The binder covers a largely helical patch of its target, the Activator of Hsp90 ATPase homologue 1/2-like C-terminal domain-containing protein, together with adjoining strands and loops. It is an antibody Fv, and its residues are marked heavy or light throughout. Numbering runs sequentially along each chain. Every structure here is computed, and each gain, loss or lack of change is an estimate rather than a measurement.

Target sequence: MVNYVINAPPGIQEFIITRIFNESRGIVFKTVTDPLLVPQWWGPSRLTTKVHKMVVTPGGSWRFLQWDEGGKEYGFHGVYHDVVIPDRLVYTMEFEGLPGHASLVIDKFTEQDRKTTMTSKTIFQSIEDRDQMLQWGMEEGTSETTKRLNELLAKNEFKNKLKKEGLLE

Starting sequences: VH: QVQLVQSGAEVKKPGASVKVSCKASGYEIKSYAINWVRQATGQGLEWMGWIIPRVDKAGYAQKFQGRVTMTRNTSISTAYMELSSLRSEDTAVYYCARFYRGLIGLGFGYWGQGTTVTVSS VL: QSVLTQPPSVSAAPGQKVTISCSGSSSNIGRFFVSWYQQLPGTAPKLLIYDADSRPSGIPDRFSGSKSGTSATLGITGLQTGDEADYYCGTLDVSGIPKTVFGGGTKLTVL

Each trial is compared with the parent sequence, meaning the best design up to that point.

Q: Light L92, in CDR-L3, rests against target W136. What does L to V at position 92 do?

A: The mutation is predicted to be tolerated, and the parent sequence stays as it is. The shorter valine makes no lasting target contact, which suggests that this particular touch on W136 contributes little.

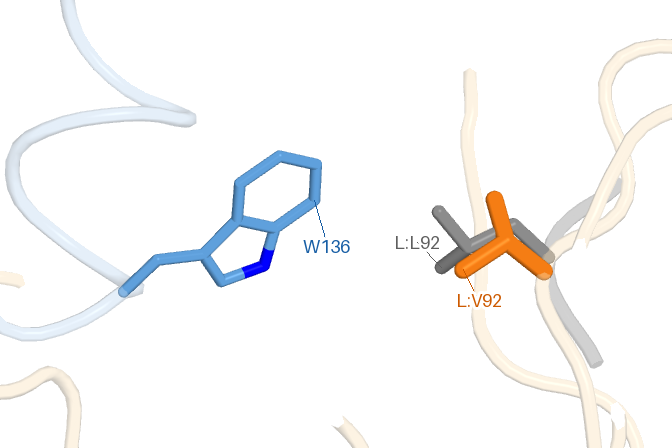
Light L to V at position 92 is shown with target W136, with the old side chain gray, the new one orange and the target blue. Here and below, any dashes link polar atoms that lie close in one sampled model; the text goes by what most predictions agree on, which may be fewer bonds.

Q: Heavy Y32, in CDR-H1, lies against target W136, G137 and E140 and hydrogen-bonds to E140. How does Y to F at position 32 fare?

A: Predicted affinity is about the same, so tyrosine stays. Phenylalanine loses the hydrogen bond but meets the same three residues, so the ring probably matters more than its hydroxyl.

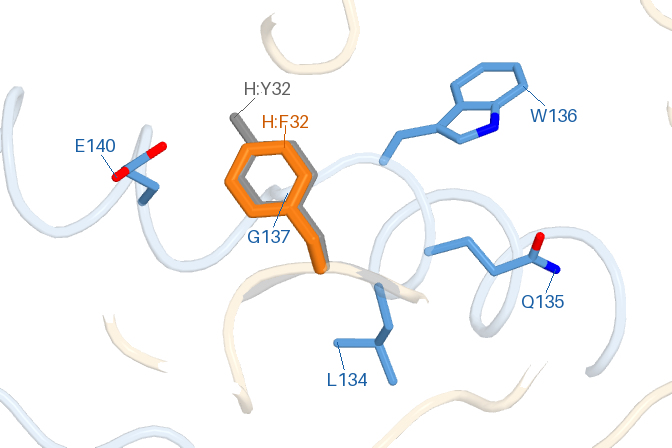
Heavy Y to F at position 32 is shown with target W136, G137 and E140.

Q: Heavy G102, in CDR-H3, only grazes target W136 and G137. What follows from G to F at position 102?

A: Predicted affinity rises, and the mutation enters the parent sequence. Phenylalanine settles against target G137, M138 and G141. Glycines leave room on a helix surface, and covering it with a large ring plausibly outweighs the contacts that heavy I104 loses with target R46 and F76.

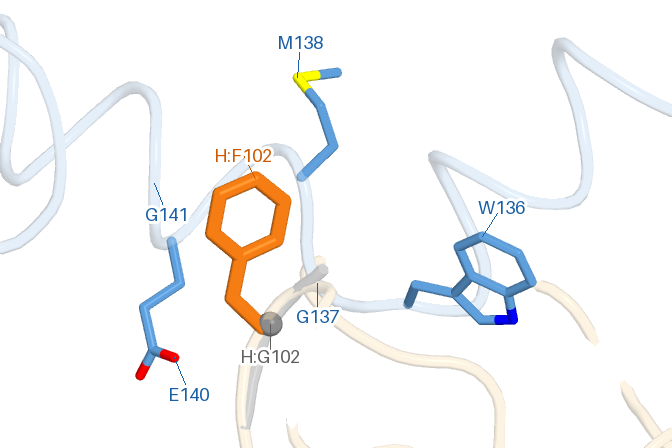
Heavy G to F at position 102 appears with target G137, M138 and G141.

Q: Light R31, in CDR-L1, hydrogen-bonds to target H101. What is the effect of R to V at position 31?

A: The change is predicted to be harmless, though it is not carried forward. Valine cannot form that bond and finds no consistent partner, so the interaction appears dispensable.

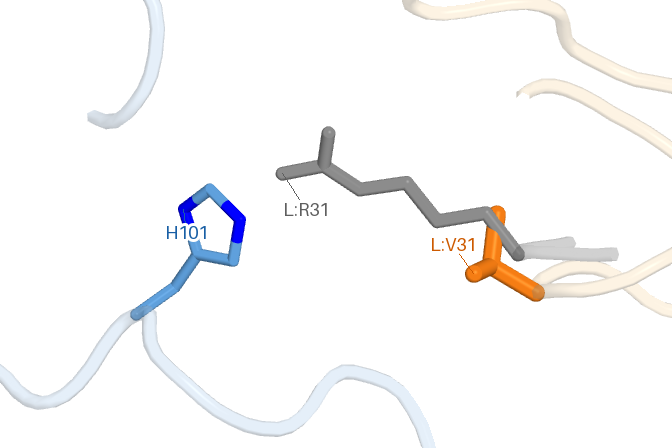
Light R to V at position 31 is shown with target H101.

Q: Light V94, in CDR-L3, has no stable contact with the target. How does V to L at position 94 compare?

A: The variant is a better predicted binder and becomes the parent sequence. Leucine also lacks a stable contact. Elsewhere, light D51 gains a salt bridge to target K72, while heavy F102 and I104 lose contact with target G141 and F95, respectively. These shifts do not clearly explain the gain, which may be indirect.

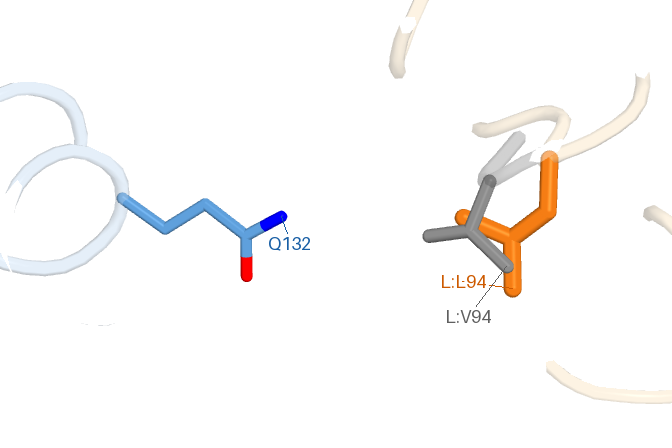
Light V to L at position 94 is drawn with target Q132.

Q: Heavy R54, in CDR-H2, forms a salt bridge with target E139, leans on target I6 and hydrogen-bonds to its backbone. What happens with R to N at position 54?

A: Predicted affinity falls sharply, and arginine is kept. Asparagine hydrogen-bonds to E139 but gives up the salt bridge and both I6 contacts. A short, neutral side chain probably cannot replace arginine's combination of reach and charge.

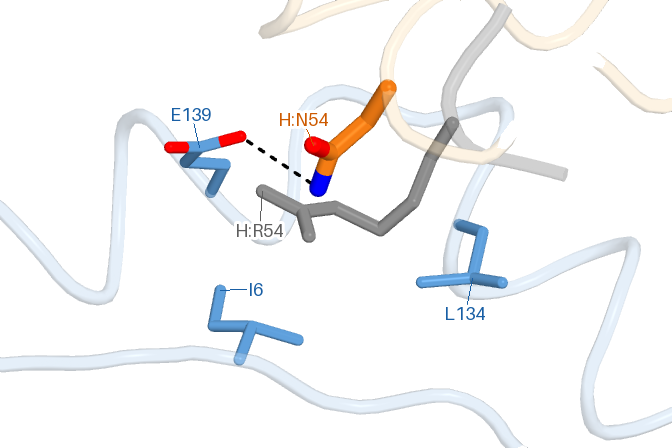
Heavy R to N at position 54 is shown with target I6, L134 and E139.

Q: Heavy R101, in CDR-H3, touches target R46, bringing two positive charges close. What does R to K at position 101 do?

A: It is predicted to be highly damaging and is set aside. Lysine still meets R46 with like charge, but heavy L103 loses its packing against target M133 and W136, and light D51 loses its salt bridge. Arginine may help hold the loop in a way that charge alone does not.

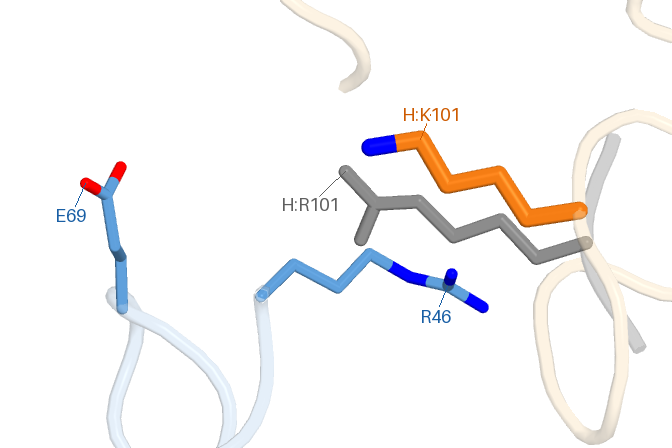
Heavy R to K at position 101 appears with target R46 and E69.

Q: Heavy R to G at position 101 removes the side chain that meets target R46. What is the result?

A: The predicted effect is strongly negative, so the parent sequence stands. Glycine merely brushes target W136, and heavy F102 loses contact with that residue. Any relief of charge repulsion seems outweighed by lost packing or a more flexible loop.

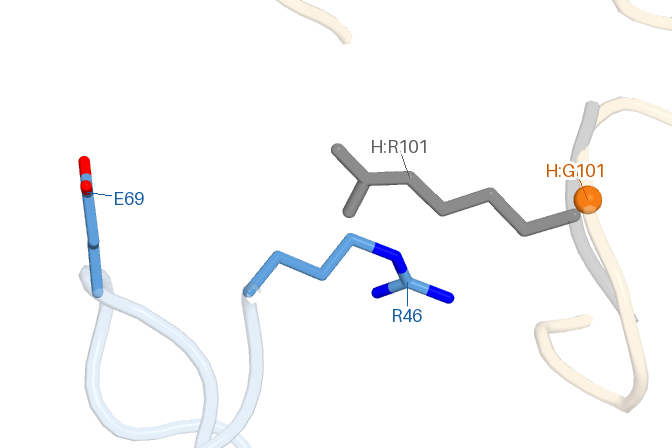
Heavy R to G at position 101 is drawn with target R46 and E69.

Q: Heavy R to N at position 101 puts a neutral amide in place of the arginine beside target R46. How does it fare?

A: This is a poorer predicted binder and is not kept, though the drop is smaller than with lysine or glycine. Asparagine touches R46 without repelling it, which may soften the loss, while heavy F102 and L103 no longer pack against target W136. Direct contacts do not fully explain why arginine ranks above all three.

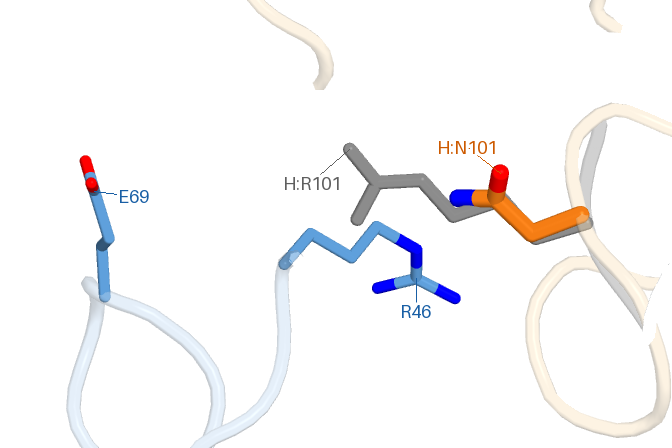
Heavy R to N at position 101 is shown with target R46 and E69.

Q: Heavy R54 engages both target I6 and E139. What comes of a hydrophobic replacement, R to I at position 54?

A: The mutation is predicted to be very harmful, and arginine remains. Isoleucine touches both residues but makes neither the salt bridge nor the hydrogen bond to the I6 backbone. Asparagine lacks the same two interactions, so they are a likely source of arginine's advantage.

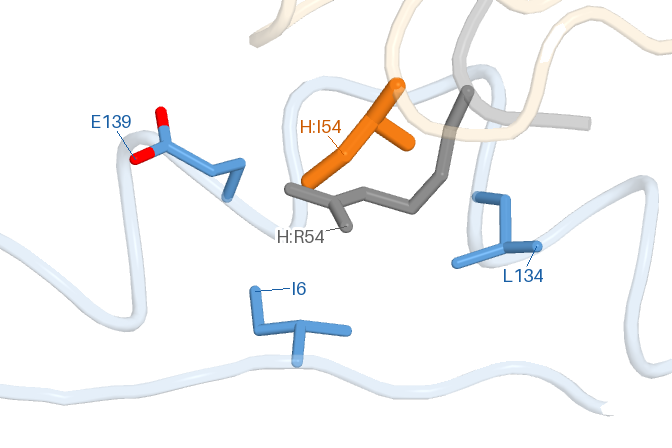
Heavy R to I at position 54 appears with target I6, L134 and E139.

Q: Heavy K30, in CDR-H1, makes only glancing contact with target E139. What does K to T at position 30 do?

A: It is predicted to be advantageous and joins the parent sequence. Threonine hydrogen-bonds to E139, and heavy L103 trades packing against target W136 for a backbone hydrogen bond with it. A short, well-placed polar group may serve better than a flexible lysine that hardly engages the acid.

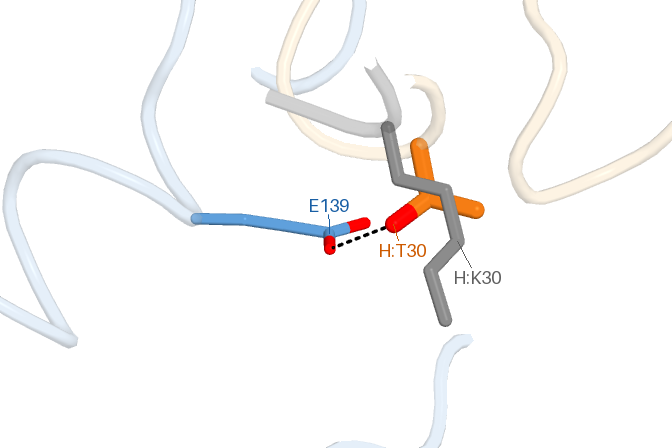
Heavy K to T at position 30 is shown with target E139.

Q: Heavy V55, in CDR-H2, sits against target A8 and L134. How does V to M at position 55 compare?

A: Predicted affinity falls, and valine stays. Methionine keeps L134 but leaves A8 and extends to target P10 and R130. The compact, branched valine probably fits this spot better than a long, flexible chain.

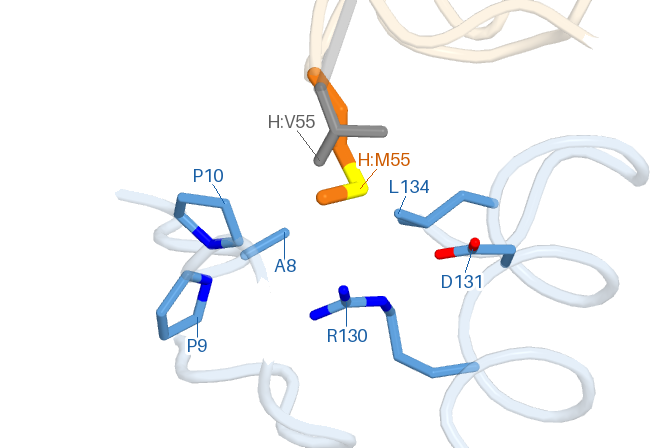
Heavy V to M at position 55 is drawn with target A8, P10, R130 and L134.

Q: Heavy F102 covers target G137, M138 and G141 in the parent sequence. What follows from F to P at position 102?

A: The variant is a much poorer predicted binder and is dropped. Proline reaches only G137, and neighboring heavy L103 loses target F95. Besides covering less of the helix, proline may constrain the CDR-H3 backbone unfavorably.

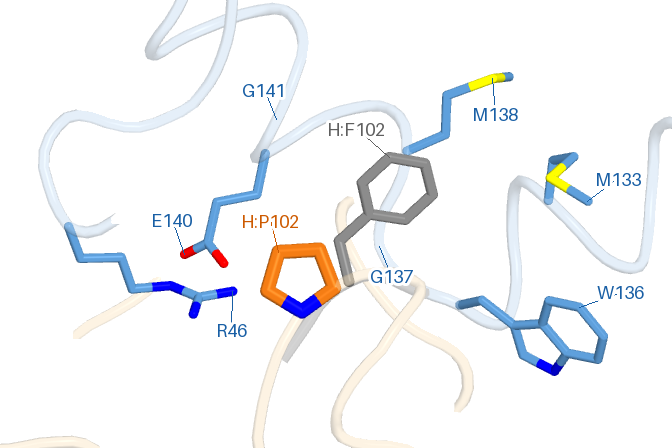
Heavy F to P at position 102 appears with target G137, M138 and G141.

Q: Heavy F to T at position 102 swaps the ring over target G137, M138 and G141 for a small polar group. What is the effect?

A: The predicted effect is negative, so phenylalanine is retained. Threonine touches G137 and hydrogen-bonds to its backbone, but this apparently does not make up for losing M138 and G141.

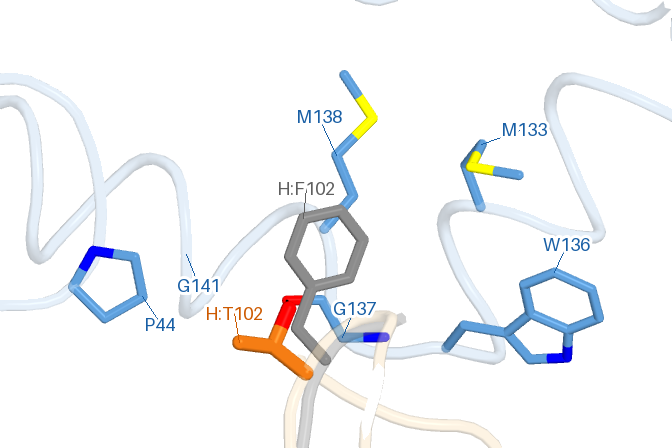
Heavy F to T at position 102 is shown with target G137, M138 and G141.

Q: Heavy F to L at position 102 replaces the same ring, against target G137, M138 and G141, with an aliphatic side chain. How does it fare?

A: The mutation is predicted to be harmful, and the parent sequence is unchanged. Leucine contacts G137 and makes a backbone hydrogen bond to target R46, yet it too misses M138 and G141. Hydrophobicity alone seems insufficient, and the ring's broad, flat shape is the likelier asset.

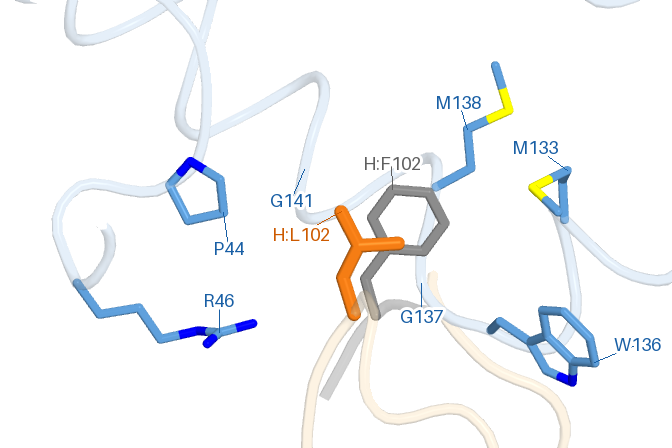
Heavy F to L at position 102 is drawn with target R46, G137, M138 and G141.

The best design overall combines heavy K to T at position 30, heavy G to F at position 102 and light V to L at position 94. It is a far better predicted binder than the start, and its interface is modelled with confidence.

Final sequences: VH: QVQLVQSGAEVKKPGASVKVSCKASGYEITSYAINWVRQATGQGLEWMGWIIPRVDKAGYAQKFQGRVTMTRNTSISTAYMELSSLRSEDTAVYYCARFYRFLIGLGFGYWGQGTTVTVSS VL: QSVLTQPPSVSAAPGQKVTISCSGSSSNIGRFFVSWYQQLPGTAPKLLIYDADSRPSGIPDRFSGSKSGTSATLGITGLQTGDEADYYCGTLDLSGIPKTVFGGGTKLTVL

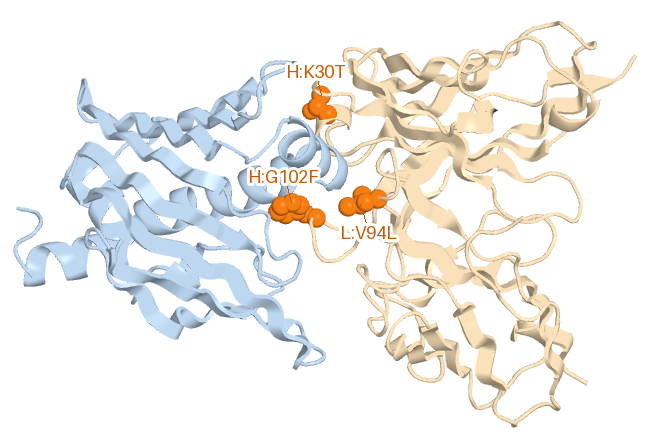
The whole final complex shows the target in pale blue and the binder in pale orange, with side chains that differ from the start as orange spheres.

The predictions favor an interface carried mainly by the heavy chain. They call for an aromatic ring at heavy 102 over target G137, M138 and G141, with arginine at heavy 54 and a short hydrogen-bonding threonine at heavy 30 both engaging target E139. Compact valine suits heavy 55. Arginine at heavy 101 and leucine at light 94 are also preferred, for less evident reasons.

In the model, heavy L103 and I104 meet the aromatic patch of target Y74, F76 and F95, while heavy F99 and L106 lie against target W136. Heavy K57 pairs with target D131, and light D51 and D53 with target K72, although none of these binder positions is varied in the trials.

Light 31, light 92 and the hydroxyl of heavy Y32 appear more forgiving. The predictions argue against replacing the arginines at heavy 54 and 101, even with lysine at 101, against lengthening heavy 55 to methionine, and against smaller residues at heavy 102, especially proline.